User: A histidine gives this target its name: it is an Hpt (histidine phosphotransfer) domain-containing protein from Hyphomicrobiales.

Target sequence: MDESKFAERIARIRARFAAKLADKIQQTDAALPHMAGDGSDAVEAVATAYRQFHDVCGIGATVGFEATGRLARNLDAILVGPFRDHRGLAADELVKLKEALESLRIGARTEMQSKDSNRELAN

Starting minibinder, 65 residues: MSRRERILRRYRRLLRRYKALPPDSPERERIQREIRRVIRRAGFPSDWAELVLEFAEAQIEHLAQ

The predicted pose of the binder on its target:
């Protein structure tokens, strides 16, 4: 039964990760209109999103959400250049980021539902 | 590879060393302290840091049995 208690504790930690990730995705989605251009607001919005998803890349894999971590790396790859250059996003970068964010939202939910189904005894 | 990813890989190496030691080894407690130090110094925001620490503690408790 130590394995059962361990699994329950891991499931609770993973649920907290999932809730935090959902908040970060929503925050970034709301910030998308502010990321374009070269103003200080755009630079800050890009930097905030970069730091958030840079963390998700490593933590996702660590807690067993490998696909989520890989999807977050797609956002990281789009954001790292603008972040380093202290600029907002170009139009094509914004389109790519919006697509990558939606892929992350869907893929994270799919992966997390898969692990919930395997661990829950009741709906 | 990002700085934080390198730190999480060090955490995994430390866990492997922990598992390889006898349960009564004084080195186990030293490695457990080092795991906590490594995660806290990684620079994650405090809410992420607490989540990673709790995951590490769960792993250590599981391995201690």
């Amino acid at each position: 039964m130590d394995e059962s208690k361990f699994a329950e504790r891991i499931a609770r930690i993973r649920a907290r990760f999932a809730a935090k990730l959902a908040d970060k995705i929503q925050q970034t989605d709301a910030a998308l209109p502010h990321m374009a251009g070269d103003g200080s607001d755009a630079v800050e919005a890009v930097a905030t999103a970069y730091r958030q998803f840079h963390d998700v890349c490593g933590i996702g894999a660590t807690v067993g959400f490998e696909a989520t971590g890989r999807l977050a790396r797609n956002l990281d790859a789009i954001l790292v250049g603008p972040f380093r250059d202290h600029r907002g996003l170009a139009a094509d970068e914004l389109v790519k980021l919006k697509e990558a964010l939606e892929s992350l939202r869907i893929g994270a939910r799919t992966e997390m539902q898969s692990k919930d189904s395997n661990r829950e005894l009741a709906n | 590879m990002s700085r934080r990813e390198r730190i999480l890989r060090r955490y995994r190496r430390l866990l492997r060393r922990y598992k390889a030691l006898p349960p009564d080894s004084p080195e186990r407690e030293r490695i457990q302290r080092e795991i906590r130090r490594v995660i806290r110094r990684a620079g994650f925001p405090s809410d992420w840091a607490e989540l990673v620490l709790e995951f590490a503690e769960a792993q250590i408790e599981h391995l201690a049995q």

How do they fit together?

Advisor: The binder lays its first and third helices, plus a loop, against the target's helices. Every structure and binding outcome here is computed, with no measured affinity behind it. Each variant is built on, and compared with, the best design so far, the incumbent.

User: Would L51V bind better or worse?

Advisor: Worse, by prediction. From the binder's third helix, Leu51 rests against target Ile13, Arg16 and Phe17. The shorter valine gives these up for target Lys20, probably leaving a greasy patch underfilled.

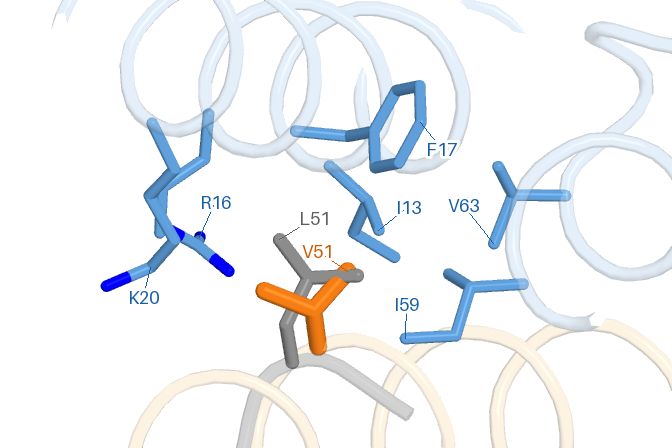
L51V near target Ile13, Arg16, Phe17 and Lys20, with the old side chain gray, the new orange and the target blue. Dashes in these pictures mark polar contacts in a single prediction; some don't hold up in repeat predictions, and the text doesn't count them.

User: Does L8R outperform the incumbent?

Advisor: No, it is predicted to underperform badly. Leu8, in the binder's first helix, covers target Gly58. Arginine instead reaches target Ala61 and hydrogen-bonds to its backbone, while the salt bridge from binder Glu5 to target Arg73 disappears. A long, charged side chain seems ill suited to covering glycine.

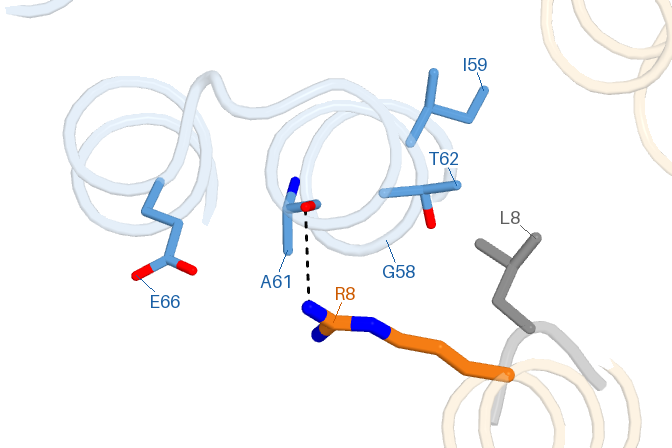
L8R with target Gly58 and Ala61.

User: Is R4S a better binder?

Advisor: Yes, it is expected to be, and becomes the incumbent. The first helix loses a salt bridge to target Asp55, which serine only grazes, but binder Glu5 now settles against target Cys57 and Gly58. A smaller residue may let the helix sit closer.

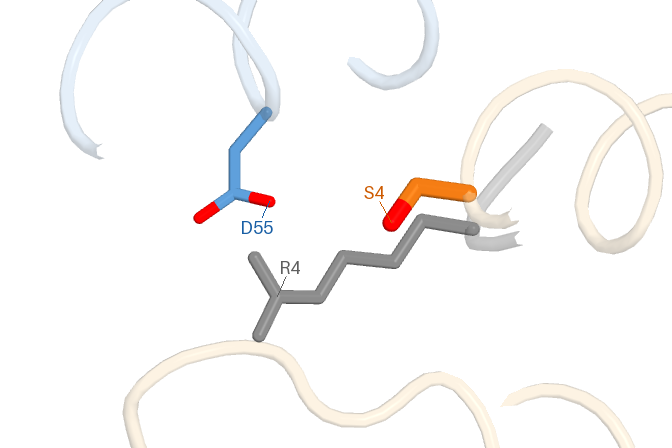
R4S with target Asp55.

User: Does L51F count as a gain of binding?

Advisor: No, a large predicted loss. The ring keeps target Arg16, Phe17 and Lys20, but both it and binder Phe55 lose target Ile13. Its bulk may disturb the helix's seating.

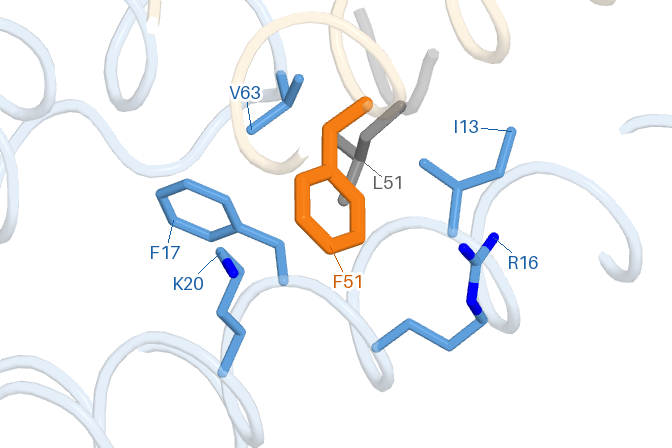
L51F with target Ile13, Arg16, Phe17 and Lys20.

User: If I order H62V, should I expect better or worse binding?

Advisor: Worse; modelled binding drops. Near the binder's end, His62 lies against target Phe6 and hydrogen-bonds to target Glu3. Valine keeps Phe6 and adds target Met1, but cannot make that bond, which may explain the drop.

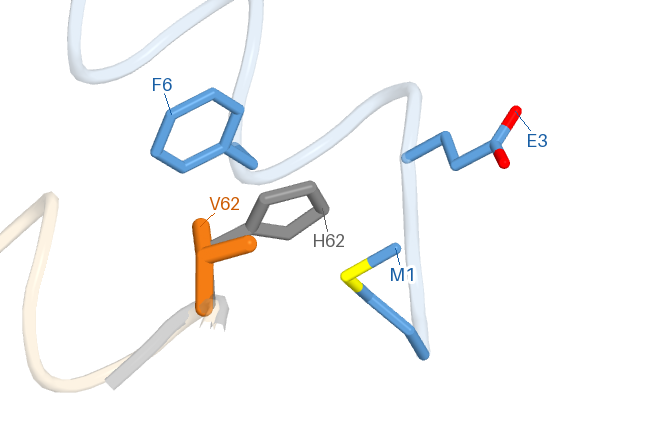
H62V with target Met1, Glu3 and Phe6.

User: Does L51Q beat the incumbent?

Advisor: No, it falls far short in the prediction. Glutamine holds no lasting contact, and the binder docks differently. A polar amide is probably a poor match for target Ile13 and Phe17.

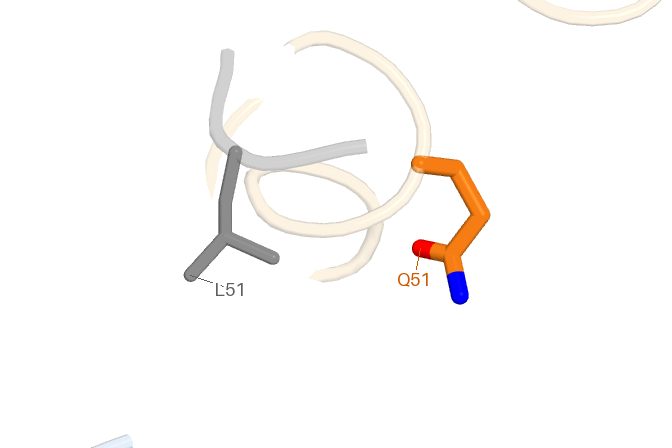
L51Q, with the old binder laid onto the new pose.

User: With Ser4 now in the binder, is L51V the better design?

Advisor: No, they are predicted to be on par, so leucine stays. Valine loses target Ile13 and Arg16 but keeps Phe17 and Lys20. Binder Trp48 picks up target Leu21 and Val56, perhaps compensating.

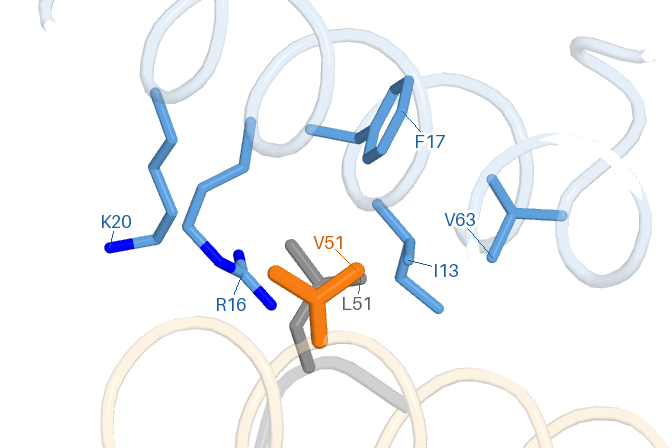
L51V with target Ile13, Arg16, Phe17 and Lys20.

User: Does R12Q+L51P+F55M gain binding?

Advisor: No, it loses predicted binding. Binder position 12 is marginal before and after, and Met55 preserves phenylalanine's contacts with target Ile10, Ile13 and Val63. Binder Pro51 merely brushes target Ile13 and could strain its helix, though no swap is isolated.

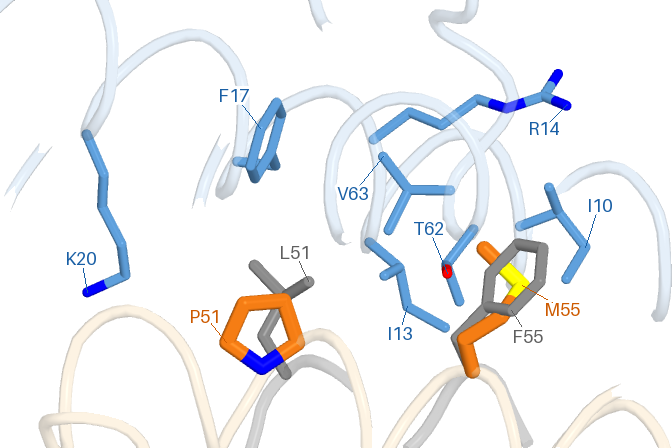
F55M and L51P with target Ile10, Ile13, Phe17 and Val63.

User: Better or worse with L51R?

Advisor: Much worse, as modelled. Arginine finds no stable partner, and the binder adopts another pose. Positive charge is probably unwelcome on a greasy patch flanked by target Arg16 and Lys20.

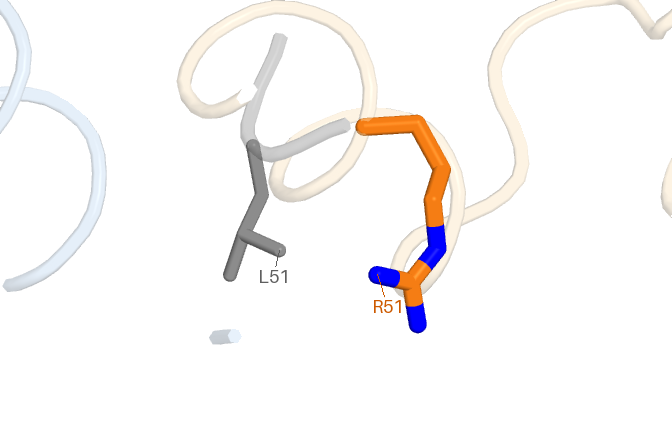
L51R, with the old binder laid onto the new pose.

User: Does S2T outperform the incumbent?

Advisor: Yes, in the prediction, and it is carried forward. Just before the binder's first helix, Ser2 touches target His54. Threonine keeps this and adds target Cys57, plausibly through its extra methyl group.

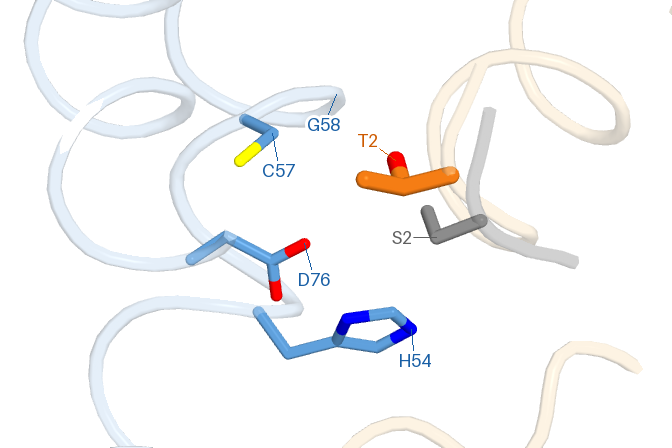
S2T with target His54 and Cys57.

User: Is V52L+F55H+H62R a better binder?

Advisor: Yes, it is predicted to be, so all three third-helix swaps are kept. Leu52 stays on target Ile59. His55 gives up much of phenylalanine's packing, including target Ile10 and Ile13, but keeps Val63 and hydrogen-bonds to the backbone of target Thr62. Arg62 retains target Phe6 and turns the hydrogen bond with target Glu3 into a salt bridge. The credit cannot be divided.

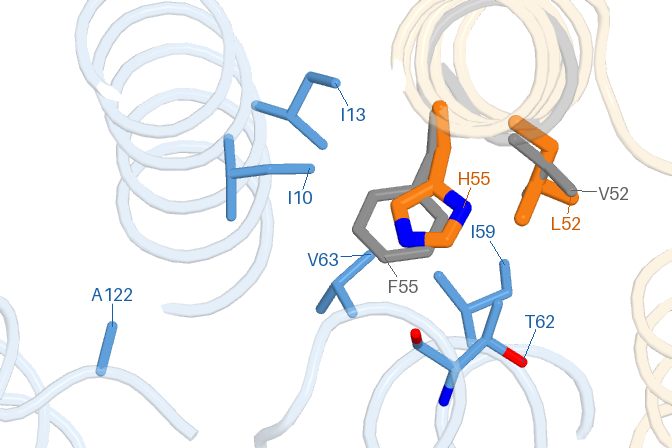
F55H and V52L with target Ile10, Ile13, Ile59, Thr62 and Val63.

User: Is F44V a gain-of-binding variant?

Advisor: No, computed binding falls sharply. Phe44 reaches from the binder's loop to target Asp55 and Ile59. Valine only skims Ile59, apparently too short to span the gap.

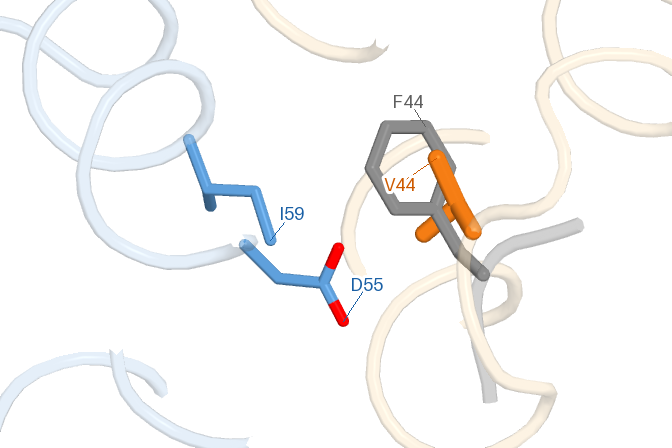
F44V with target Asp55 and Ile59.

User: Would T2S+L8A+W48M bind better or worse?

Advisor: Far worse, by prediction. Binder Ser2 loses target Cys57 and Asp76, and Ala8 loses target Ile59. Met48, in the third helix, keeps tryptophan's partners, target Phe17, Lys20, Lys24, Asp55 and Ile59, but offers less surface. All three shrink, so thinner packing is a plausible shared cause.

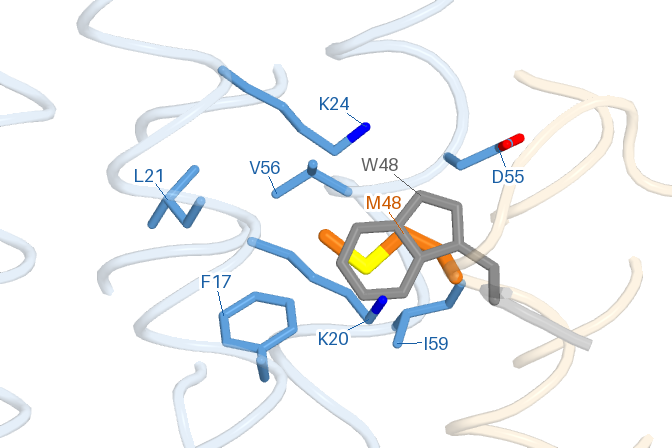
W48M with target Phe17, Lys20, Lys24, Asp55 and Ile59.

User: Does E5Y+L8Y+W48S outdo the incumbent?

Advisor: No, it is predicted to do far worse. No reliable docking emerges, so new contacts cannot be read. Two tyrosines might crowd the surface around target Gly58, while serine removes the binder's broad tryptophan contact.

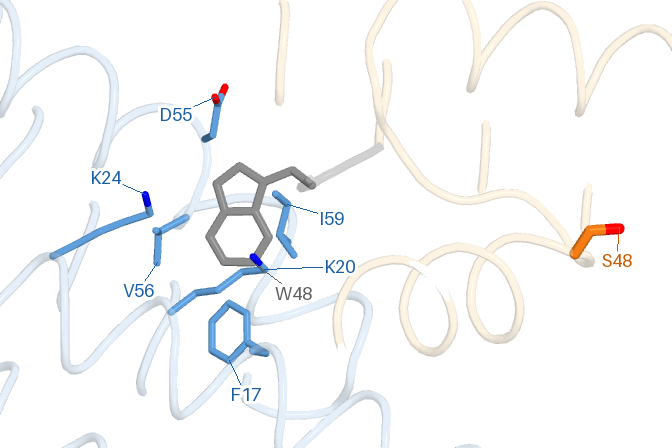
W48S, laid onto the earlier design's pose, with target Phe17, Lys20 and Ile59.

User: Is L51Y the better binder?

Advisor: No, a much poorer one in the model. Like phenylalanine, tyrosine touches target Arg16, Phe17 and Lys20 but loses Ile13. A new salt bridge from binder Glu50 to target Arg16 does not rescue it, again suggesting that a ring fits badly.

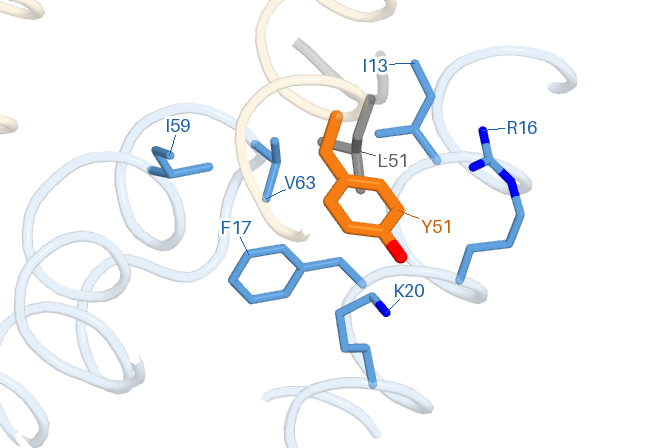
L51Y with target Ile13, Arg16, Phe17 and Lys20.

User: Does E5Q+P45N+D47P gain binding?

Advisor: No, it suffers a large predicted loss. The pose shifts, and two salt bridges vanish: binder Glu5 to target Arg73, and binder Asp47 to target Lys20. Neither replacement finds a lasting partner, and loop position 45 stays peripheral. Lost charge pairing is plausible, but proline may also distort the third helix.

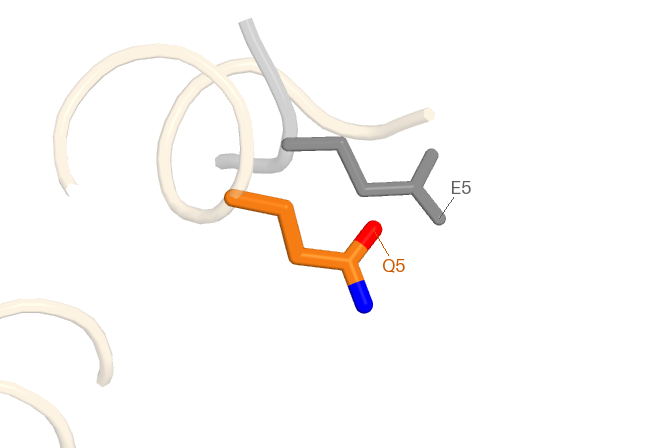
E5Q, with the old binder laid onto the new pose.

User: Would L8I be better or worse to order?

Advisor: Worse; expected binding drops. Isoleucine keeps target Gly58 but trades Ile59 for Thr62, and binder Glu5 slips off that glycine. Branching near the backbone may spoil the close fit.

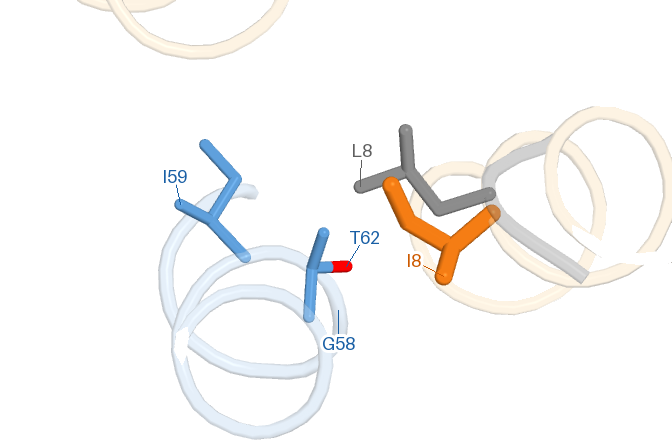
L8I with target Gly58, Ile59 and Thr62.

User: Does S4I outperform the incumbent?

Advisor: No, it underperforms in the prediction. In the incumbent, binder Ser4 hydrogen-bonds to the backbone of target His54, Asp55 and Gly58. Isoleucine lacks the hydroxyl and only leans on His54. Binder Thr2 and Glu5 also lose target Cys57, as though pushed away.

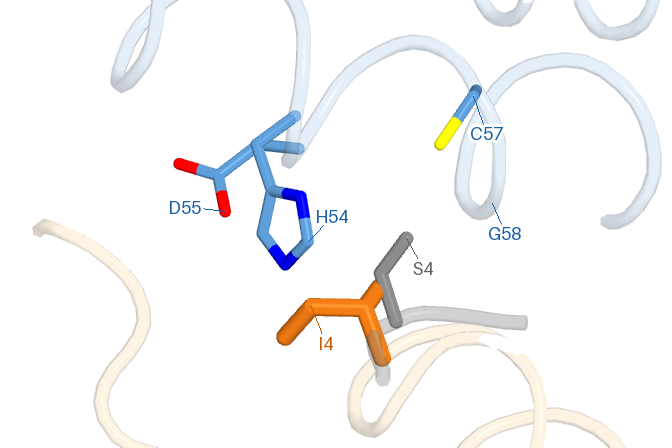
S4I with target His54, Asp55, Cys57 and Gly58.

User: Is E5W+Y11S+Q65H a better binder?

Advisor: No, it is predicted to be far poorer. Binder Trp5 contacts target His54 and Cys57 but forfeits the Arg73 salt bridge. Binder Ser11 loses tyrosine's hold on target Thr62, while terminal His65 touches target Met1. Binder Ser4 also loses its bond to target His54. The first helix probably loosens, though no single swap can be blamed.

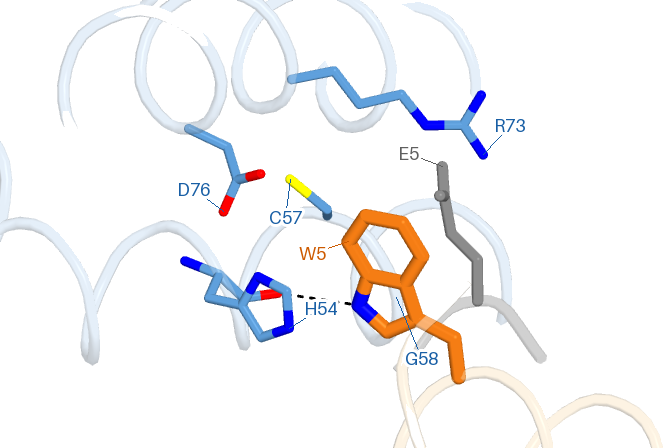
E5W with target His54, Cys57 and Arg73.

User: Which design comes out best overall?

Advisor: The one carrying S2T+R4S+V52L+F55H+H62R, predicted to bind far better than the start, with a confidently modelled interface.

Final sequence: MTRSERILRRYRRLLRRYKALPPDSPERERIQREIRRVIRRAGFPSDWAELLLEHAEAQIERLAQ

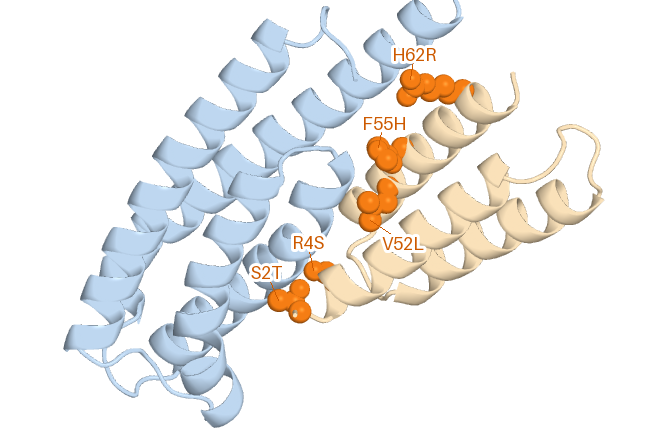
The final complex, target pale blue and binder pale orange, with side chains that differ from the start as orange spheres.

User: So what does this target want from a binder?

Advisor: The predictions favor a close fit around target His54 to Gly58: threonine at binder position 2, a small hydrogen-bonding serine at 4 and leucine at 8. They favor the reach of binder Phe44 over target Ile59, and leucine at 51 against target Ile13 and Phe17. Valine there at best breaks even, while the aromatic, polar and charged replacements tried fare far worse.

Evidence from combined swaps is less direct. It supports keeping binder Trp48 and Tyr11 for broad packing, the Leu52, His55 and Arg62 set, and acids at 5 and 47 facing target Arg73 and Lys20. The predictions argue against bulk at binder position 4, arginine or isoleucine at 8, and trimming the aromatic side chains at 44 and probably 48.